User: The target is the phage gp6-like head-tail connector protein: MELEILQDLKNYFGDDYEEEQESTLLFCIKRSIKSFKNKRNYPSAYPQIMIEKDMDKYYSCLLDLSLYWAIKQGYEFQGSHSENSTNRSWESESEIYSLHNVIPIARIL

The starting binder is a nanobody, numbered sequentially along its chain: ELQLVESGGGLVQAGGSLTVSCAASGFTVSENNMGWSRQAPGKERELVAGIFNDGYTVYADTVKGRFTISRDNAKNTLYLQMNSLKPEDTAMYYCARLGLSIRRGGARDYWGQGTQVTVSG

The two are predicted to dock like this:
């Protein structure tokens, strides 16, 4: 999961990516995964395989969260590399969760 | 003038605990993303733990639940508390100030010289 997200972030930044920044991107990814797991609020006995399947289902959310944190660390498009006016820009993680319909895991429903 | 000096490494028995520290000068630890990595002989460097400038912490799966990253802003010092140590935790431990930007003039990763941790048994 982390390595897949990392590769997608490298592809997203394209020519703006520098290998010296990989450690910071990895920390952004780890933060995003931890935040997502907290938002989903898995029960302590929830099987790891089920968590992994849930994360796969919400892969695009994890990617957006990772990009959000990378942008806050100063990772953004430089000049001529902007694709259009719809550059991914979010005010908060809560906005990202709303856009992806991520809520705490249902325990009653 | 920018310096990171790790200390507190040594020999410890399996199941034991050790705290390594990283004294920083030339910048403010609490205003930066900080981290720990480790490298065992013949292996690639592994990211172990990180603390963001807002205090949020992250860990590698191999150490989660056993290691705790923290900082003392008054001493401008980063810490890694290592509990339940295993022989596979044996490595040179490096602290880092992690880069903040890919923009021209942004801060780059800067690593210290490292401190050796050896877990026997």
């Amino acid at each position: 999961m982390e390595l897949e997200i990392l590769q997608d972030l490298k592809n997203y930044f394209g020519d703006d990516y520098e290998e010296e920044q990989e450690s910071t991107l990895l920390f952004c990814i780890k933060r995003s995964i931890k935040s997502f797991k907290n938002k989903r609020n898995y029960p302590s006995a929830y099987p790891q395989i089920m968590i992994e399947k849930d994360m796969d289902k919400y892969y695009s959310c994890l990617l957006d969260l990772s990009l959000y944190w990378a942008i806050k660390q100063g990772y953004e498009f430089q000049g001529s590399h902007s694709e259009n006016s719809t550059n991914r820009s979010w005010e908060s993680e809560s906005e990202i969760y709303s856009l992806h319909n991520v809520i705490p895991i249902a325990r009653i429903l | 003038e920018l310096q990171l000096v790790e200390s507190g490494g040594g020999l410890v028995q399996a199941g034991g605990s050790l705290t390594v520290s990283c004294a920083a000068s030339g910048f403010t630890v609490s205003e930066n993303n900080m981290g720990w990595s480790r490298q065992a002989p013949g292996k690639e460097r592994e990211l172990v733990a990180g603390i963001f400038n807002d205090g949020y912490t992250v860990y590698a799966d191999t150490v989660k639940g056993r290691f705790t990253i923290s900082r003392d802003n008054a001493k401008n010092t980063l810490y890694l508390q290592m509990n339940s140590l295993k022989p596979e935790d044996t490595a040179m431990y490096y602290c880092a100030r992690l880069g903040l930007s890919i923009r021209r003039g942004g801060a780059r990763d800067y690593w210290g010289q490292g401190t050796q941790v050896t877990v026997s048994g």

Reply: All structures and binding outcomes here are computed, not measured.

User: Does the F52Y variant outperform the starting nanobody at binding?

Reply: No, it is predicted to underperform badly. In CDR2, F52 rests against the target's F27, C28, R31 and Q73. Tyrosine adds only a hydroxyl, yet the variant has no reliable placement on the target. The site may lack room for that polar tip.

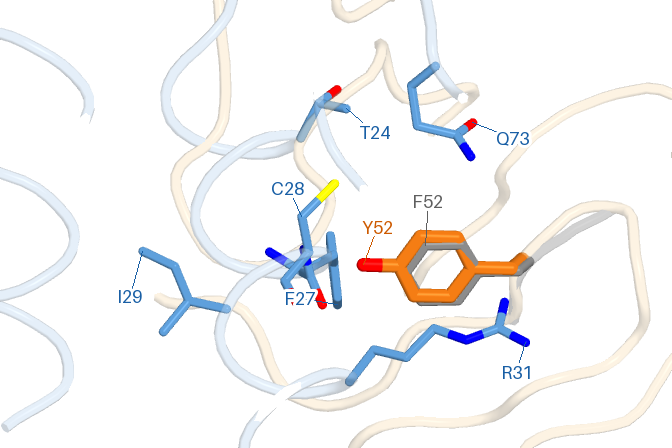
F52Y overlaid on the earlier pose near target F27, C28, R31 and Q73, with the old side chain gray, the new one orange and target residues blue. Each close-up shows one of several predicted models, with close polar atoms joined by dashes; the text follows the consensus of the predictions, so the two can differ.

User: With D54I, is binding tightened or loosened?

Reply: Greatly loosened, by the look of the prediction. D54 in CDR2 forms a salt bridge with target R31. Isoleucine cannot pair with that positive charge, which may be why no convincing complex emerges.

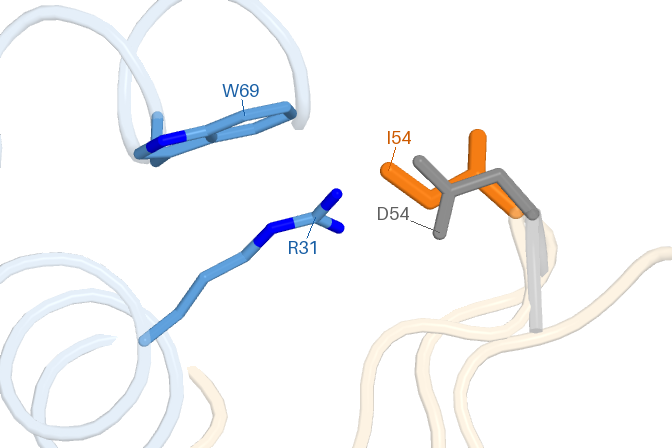
D54I overlaid on the earlier pose, beside target R31 and W69.

User: Is it true that L98F would leave binding unaffected?

Reply: Yes, predicted binding is essentially unaffected. L98 in CDR3 lies against target F27. Phenylalanine keeps that contact and also reaches target S23, without evident benefit, so leucine stays.

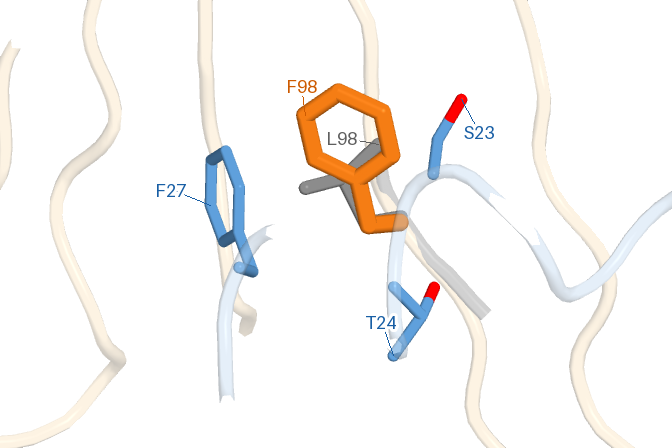
L98F with target S23, T24 and F27.

User: Can the V58Y variant out-bind the parent sequence?

Reply: No, it is predicted to fall far short. V58 in CDR2 nestles among target F27, K30 and R31. The tyrosine variant cannot be placed with confidence, perhaps because its ring overfills a space suited to valine.

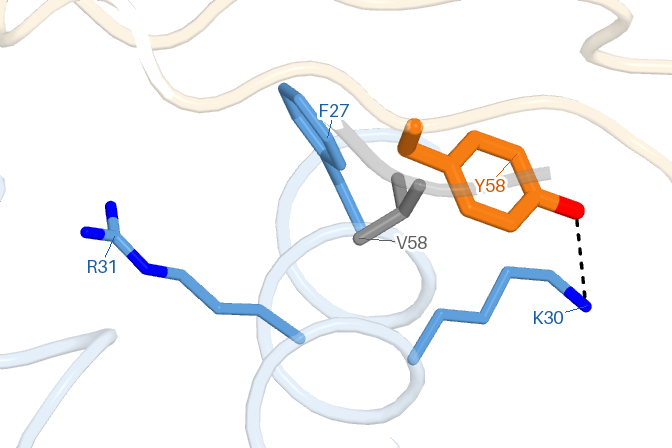
V58Y with target F27, K30 and R31.

User: How would L100Q change the binder's engagement with the target?

Reply: It strengthens predicted engagement. L100 in CDR3 only grazes target Q73 and G74, whereas glutamine settles against Q73. An amide plausibly suits that polar neighbor better than a hydrocarbon does. L100Q joins the parent sequence.

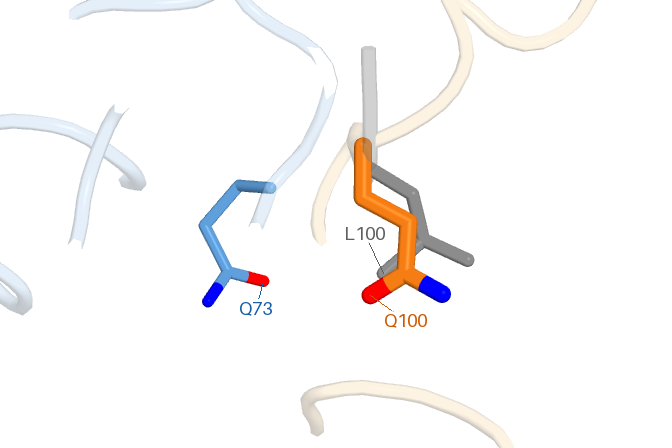
L100Q beside target Q73.

User: Is G106R a gain, a loss or neutral for binding?

Reply: Neutral, as modelled. Neither glycine nor arginine at this CDR3 position makes lasting contact with the target, so the added charge seems to find no partner. The edit is not kept.

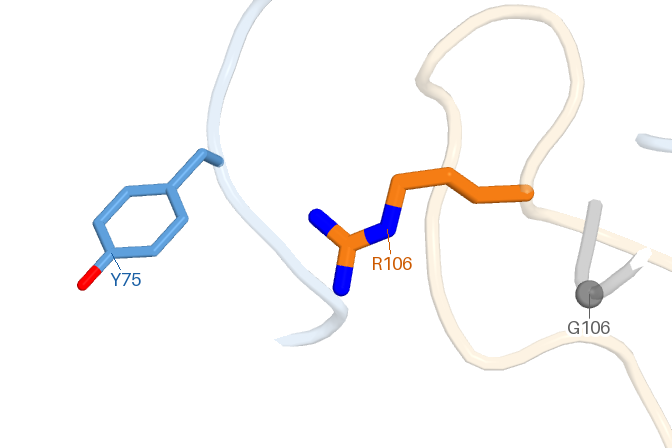
G106R with target Y75.

User: Does the Y56V variant outperform the parent sequence?

Reply: No, they are predicted to bind alike. Y56 in CDR2 leans on target R31 and K34 and hydrogen-bonds to the backbone of target S35. Valine retains only the R31 contact, suggesting that the others contribute little. Tyrosine stays.

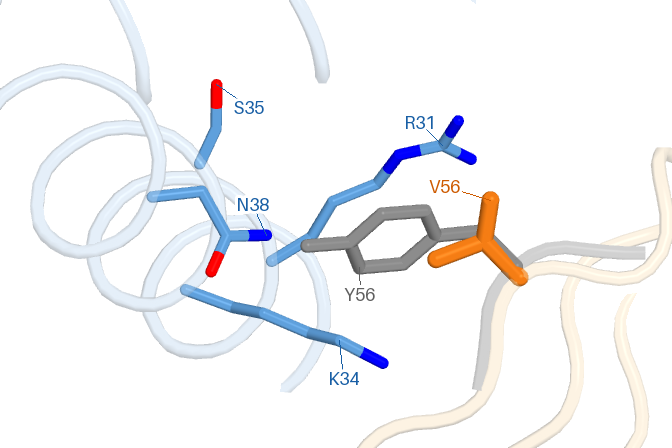
Y56V with target R31, K34, S35 and N38.

User: Does V58D tighten or loosen binding?

Reply: It loosens computed binding sharply. Aspartate still touches target F27 and forms salt bridges with target K30 and K34, but loses valine's contact with target R31. The pose shifts: binder L47 leaves target L26, and binder Y56 leaves target K34 and S35. The new charge pairs apparently cannot replace a snug nonpolar fit.

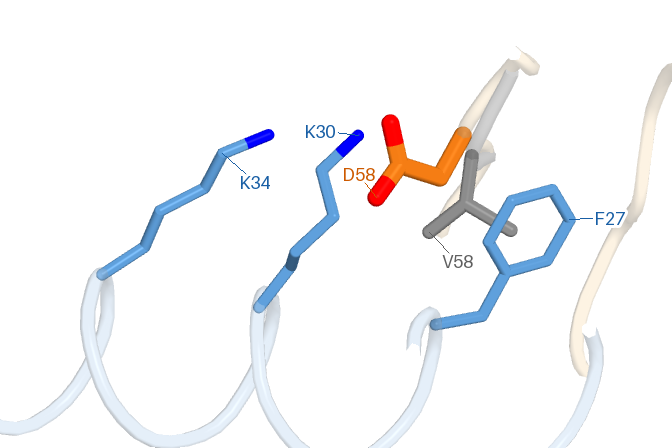
V58D near target F27, K30 and K34, with the old binder overlaid on the new pose.

User: Would L98H leave binding unaffected?

Reply: Yes, essentially no change is expected. Like phenylalanine, histidine touches target S23 as well as F27. Elsewhere, binder R108 gains a salt bridge with target E20, while binder L47 and F52 lose some contacts. Position 98 seems tolerant among residues that cover target F27, and leucine remains.

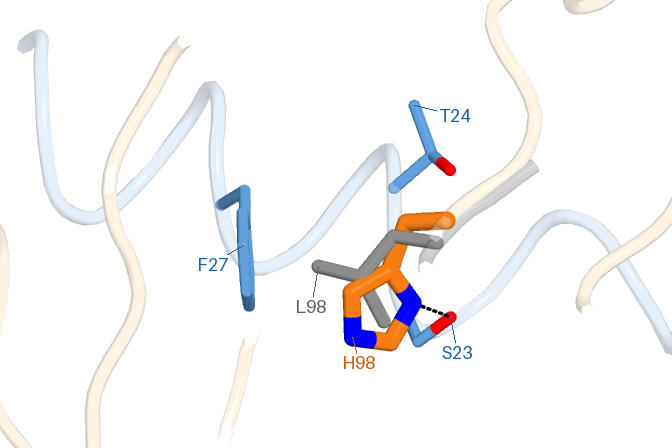
L98H with target S23, T24 and F27.

User: Can the A107S variant out-bind the parent sequence?

Reply: No, the prediction is a tie. This CDR3 position has no consistent target contact as alanine or serine, so the hydroxyl probably has nothing to hold. Alanine stays.

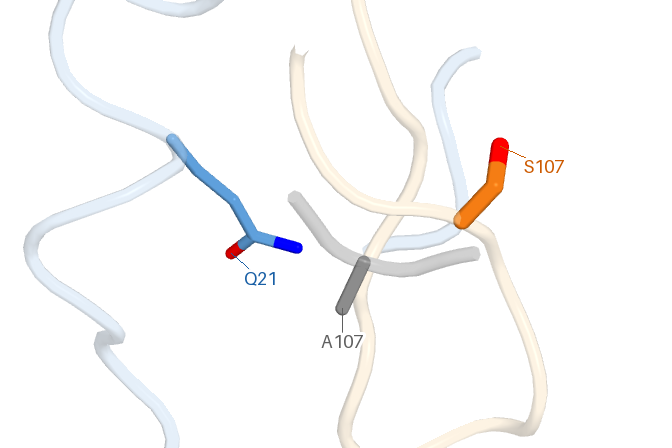
A107S with target Q21.

User: How would F52L change engagement with the target?

Reply: It greatly weakens modelled engagement. Leucine keeps target F27 but gives up C28, R31 and Q73, and binder L47 and Y56 also lose contacts. Taken with F52Y, this suggests that the site needs a flat ring without a polar tip, and that hydrophobicity alone is not enough.

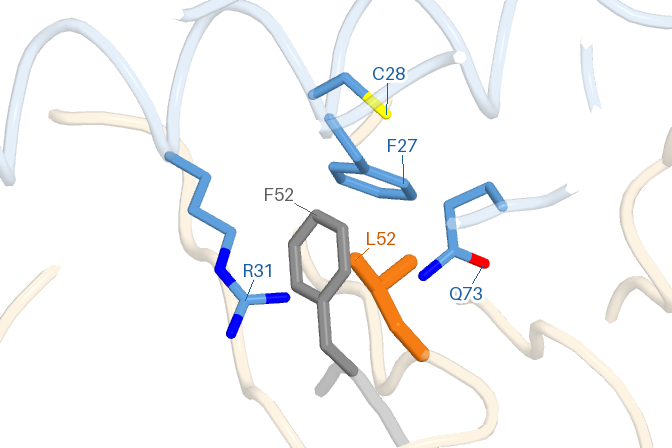
F52L with target F27, C28, R31 and Q73.

User: Label the S101G variant as gain, loss or neutral.

Reply: A predicted gain. S101 in CDR3 only brushes target Q21 and Q73, and glycine skims these along with T24, A70 and G74. New packing appears between binder L98 and target S23, binder I102 and target Q21, and binder R108 and target E20, although binder L47 and Y56 lose some contact. Removing the side chain may let the loop settle closer. The parent sequence now carries L100Q/S101G.

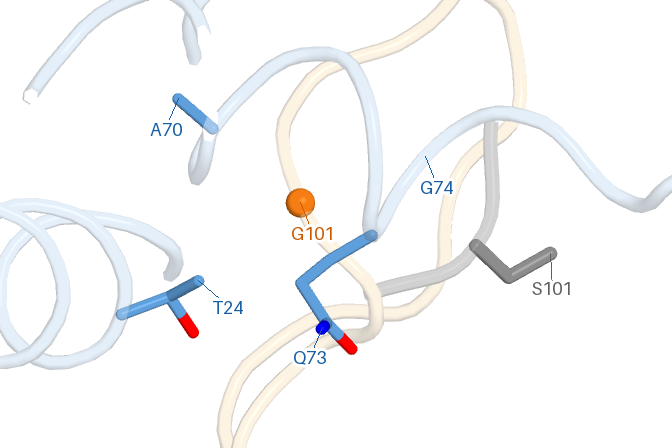
S101G near target T24, A70, Q73 and G74, with the old binder overlaid on the new pose.

User: Does the V58K variant outperform that parent sequence?

Reply: No, it is predicted to underperform by a wide margin. No trustworthy pose is found. Lysine would put a long, positive side chain where valine meets target F27 and the positive K30 and R31. With tyrosine and aspartate also faring poorly, the position appears to need something compact and nonpolar.

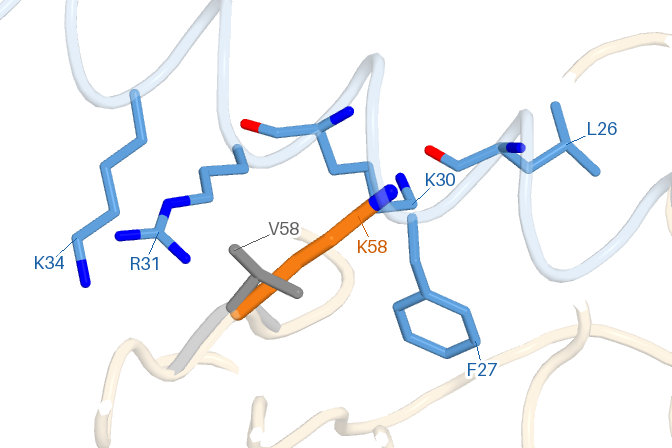
V58K overlaid on the earlier pose, near target F27, K30, R31 and K34.

User: With I102R, is binding tightened or loosened?

Reply: Tightened, going by the prediction. In the parent sequence, CDR3's I102 sits against target F13, Y17, Q21 and L25, with a backbone hydrogen bond to target A70. Arginine instead forms a salt bridge with target E18 and a backbone bond with target G74. Binder G101 gains a backbone bond to target Q73, while binder Q100 and D109 lose theirs to the target. The benefit may come from the loop's rearrangement as much as from the charge. I102R is carried forward.

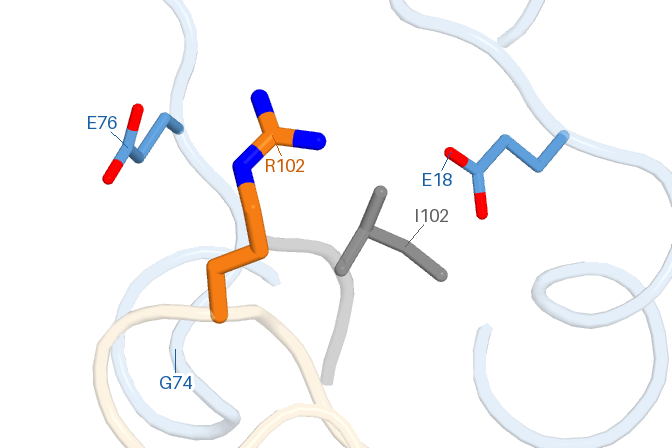
I102R near target E18, G74 and E76, with the old binder overlaid on the new pose.

User: Is it true that Y59D would leave binding unaffected?

Reply: Yes, computed binding stays about level. Either residue at this CDR2 position scarcely reaches target K30. A like-charge approach between binder K64 and target K37 disappears, to no clear advantage, and tyrosine is retained.

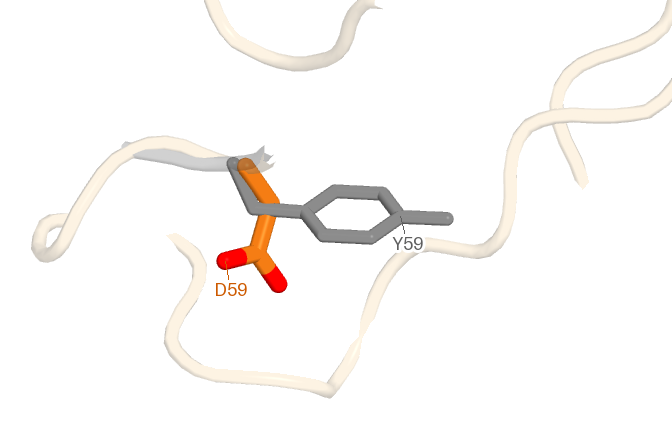
Y59D, with no target residue close enough to be drawn.

User: Can the T57S variant out-bind the parent sequence?

Reply: No, it is expected to tie. This CDR2 residue hydrogen-bonds to target K34 through its backbone, which serine does too. The salt bridge from binder R102 to target E18 drops out, hinting that it is not essential. Threonine stays.

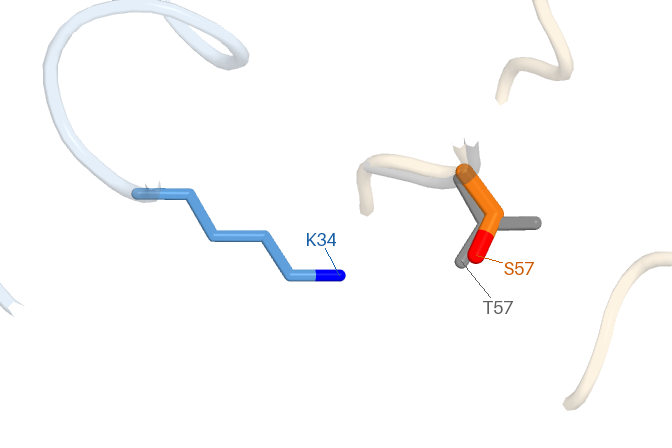
T57S beside target K34.

User: How would G101A change the binder's engagement?

Reply: It weakens predicted engagement. Alanine presses against target Q21 and Y75, but glycine's backbone bond to target Q73 is gone. Binder R102 and R103 lose their backbone bonds to target G74, and R102 loses target E18. Since glycine also beats serine, even a small side chain here seems to hinder the loop's fit. Glycine is kept.

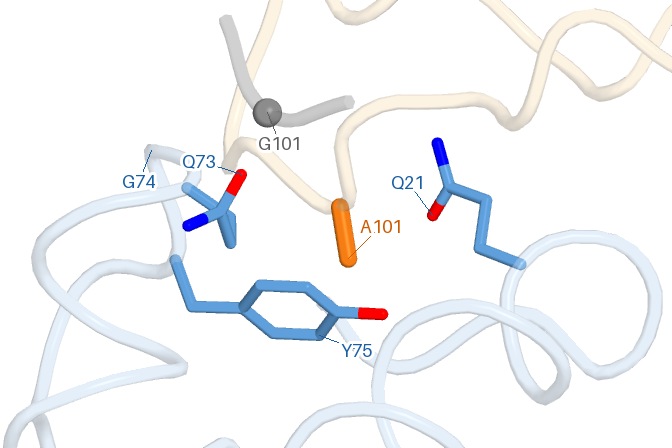
G101A with target Q21, Q73, G74 and Y75.

User: Which design comes out best overall?

Reply: The L100Q/S101G/I102R variant, which has a confidently modelled interface and is predicted to bind far better than the start: ELQLVESGGGLVQAGGSLTVSCAASGFTVSENNMGWSRQAPGKERELVAGIFNDGYTVYADTVKGRFTISRDNAKNTLYLQMNSLKPEDTAMYYCARLGQGRRRGGARDYWGQGTQVTVSG

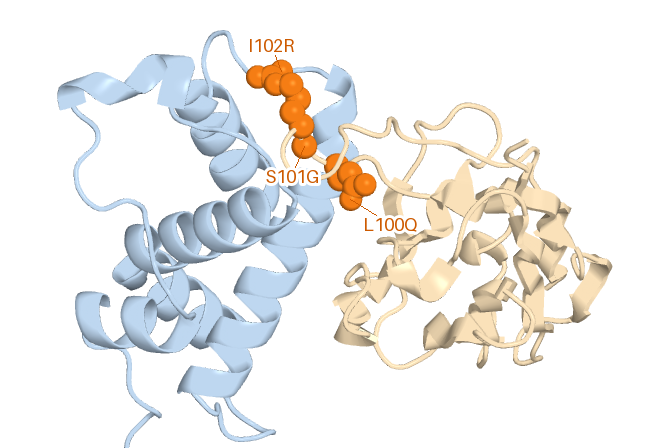
The whole complex, with the target pale blue, the binder pale orange and the L100Q/S101G/I102R changes as orange spheres.

User: What does this target want from a binder?

Reply: The predictions favor a closely fitted CDR2 around the target helix bearing F27 and R31. On the binder, that means phenylalanine at 52, compact nonpolar valine at 58, and aspartate at 54 to pair with target R31.

In CDR3, they favor polar glutamine at 100, glycine at 101 and arginine at 102, with the loop's backbone hydrogen-bonded to target Q73 and G74, and binder R102 and R108 facing the acidic patch of target E18 and E20. Binder positions 56, 57, 59, 98, 106 and 107 tolerate the edits tried without benefiting.

The predictions argue against adding a hydroxyl or removing the ring at 52, trading the charge at 54 for a hydrophobe, placing bulk or either charge at 58, and putting even a small side chain at 101.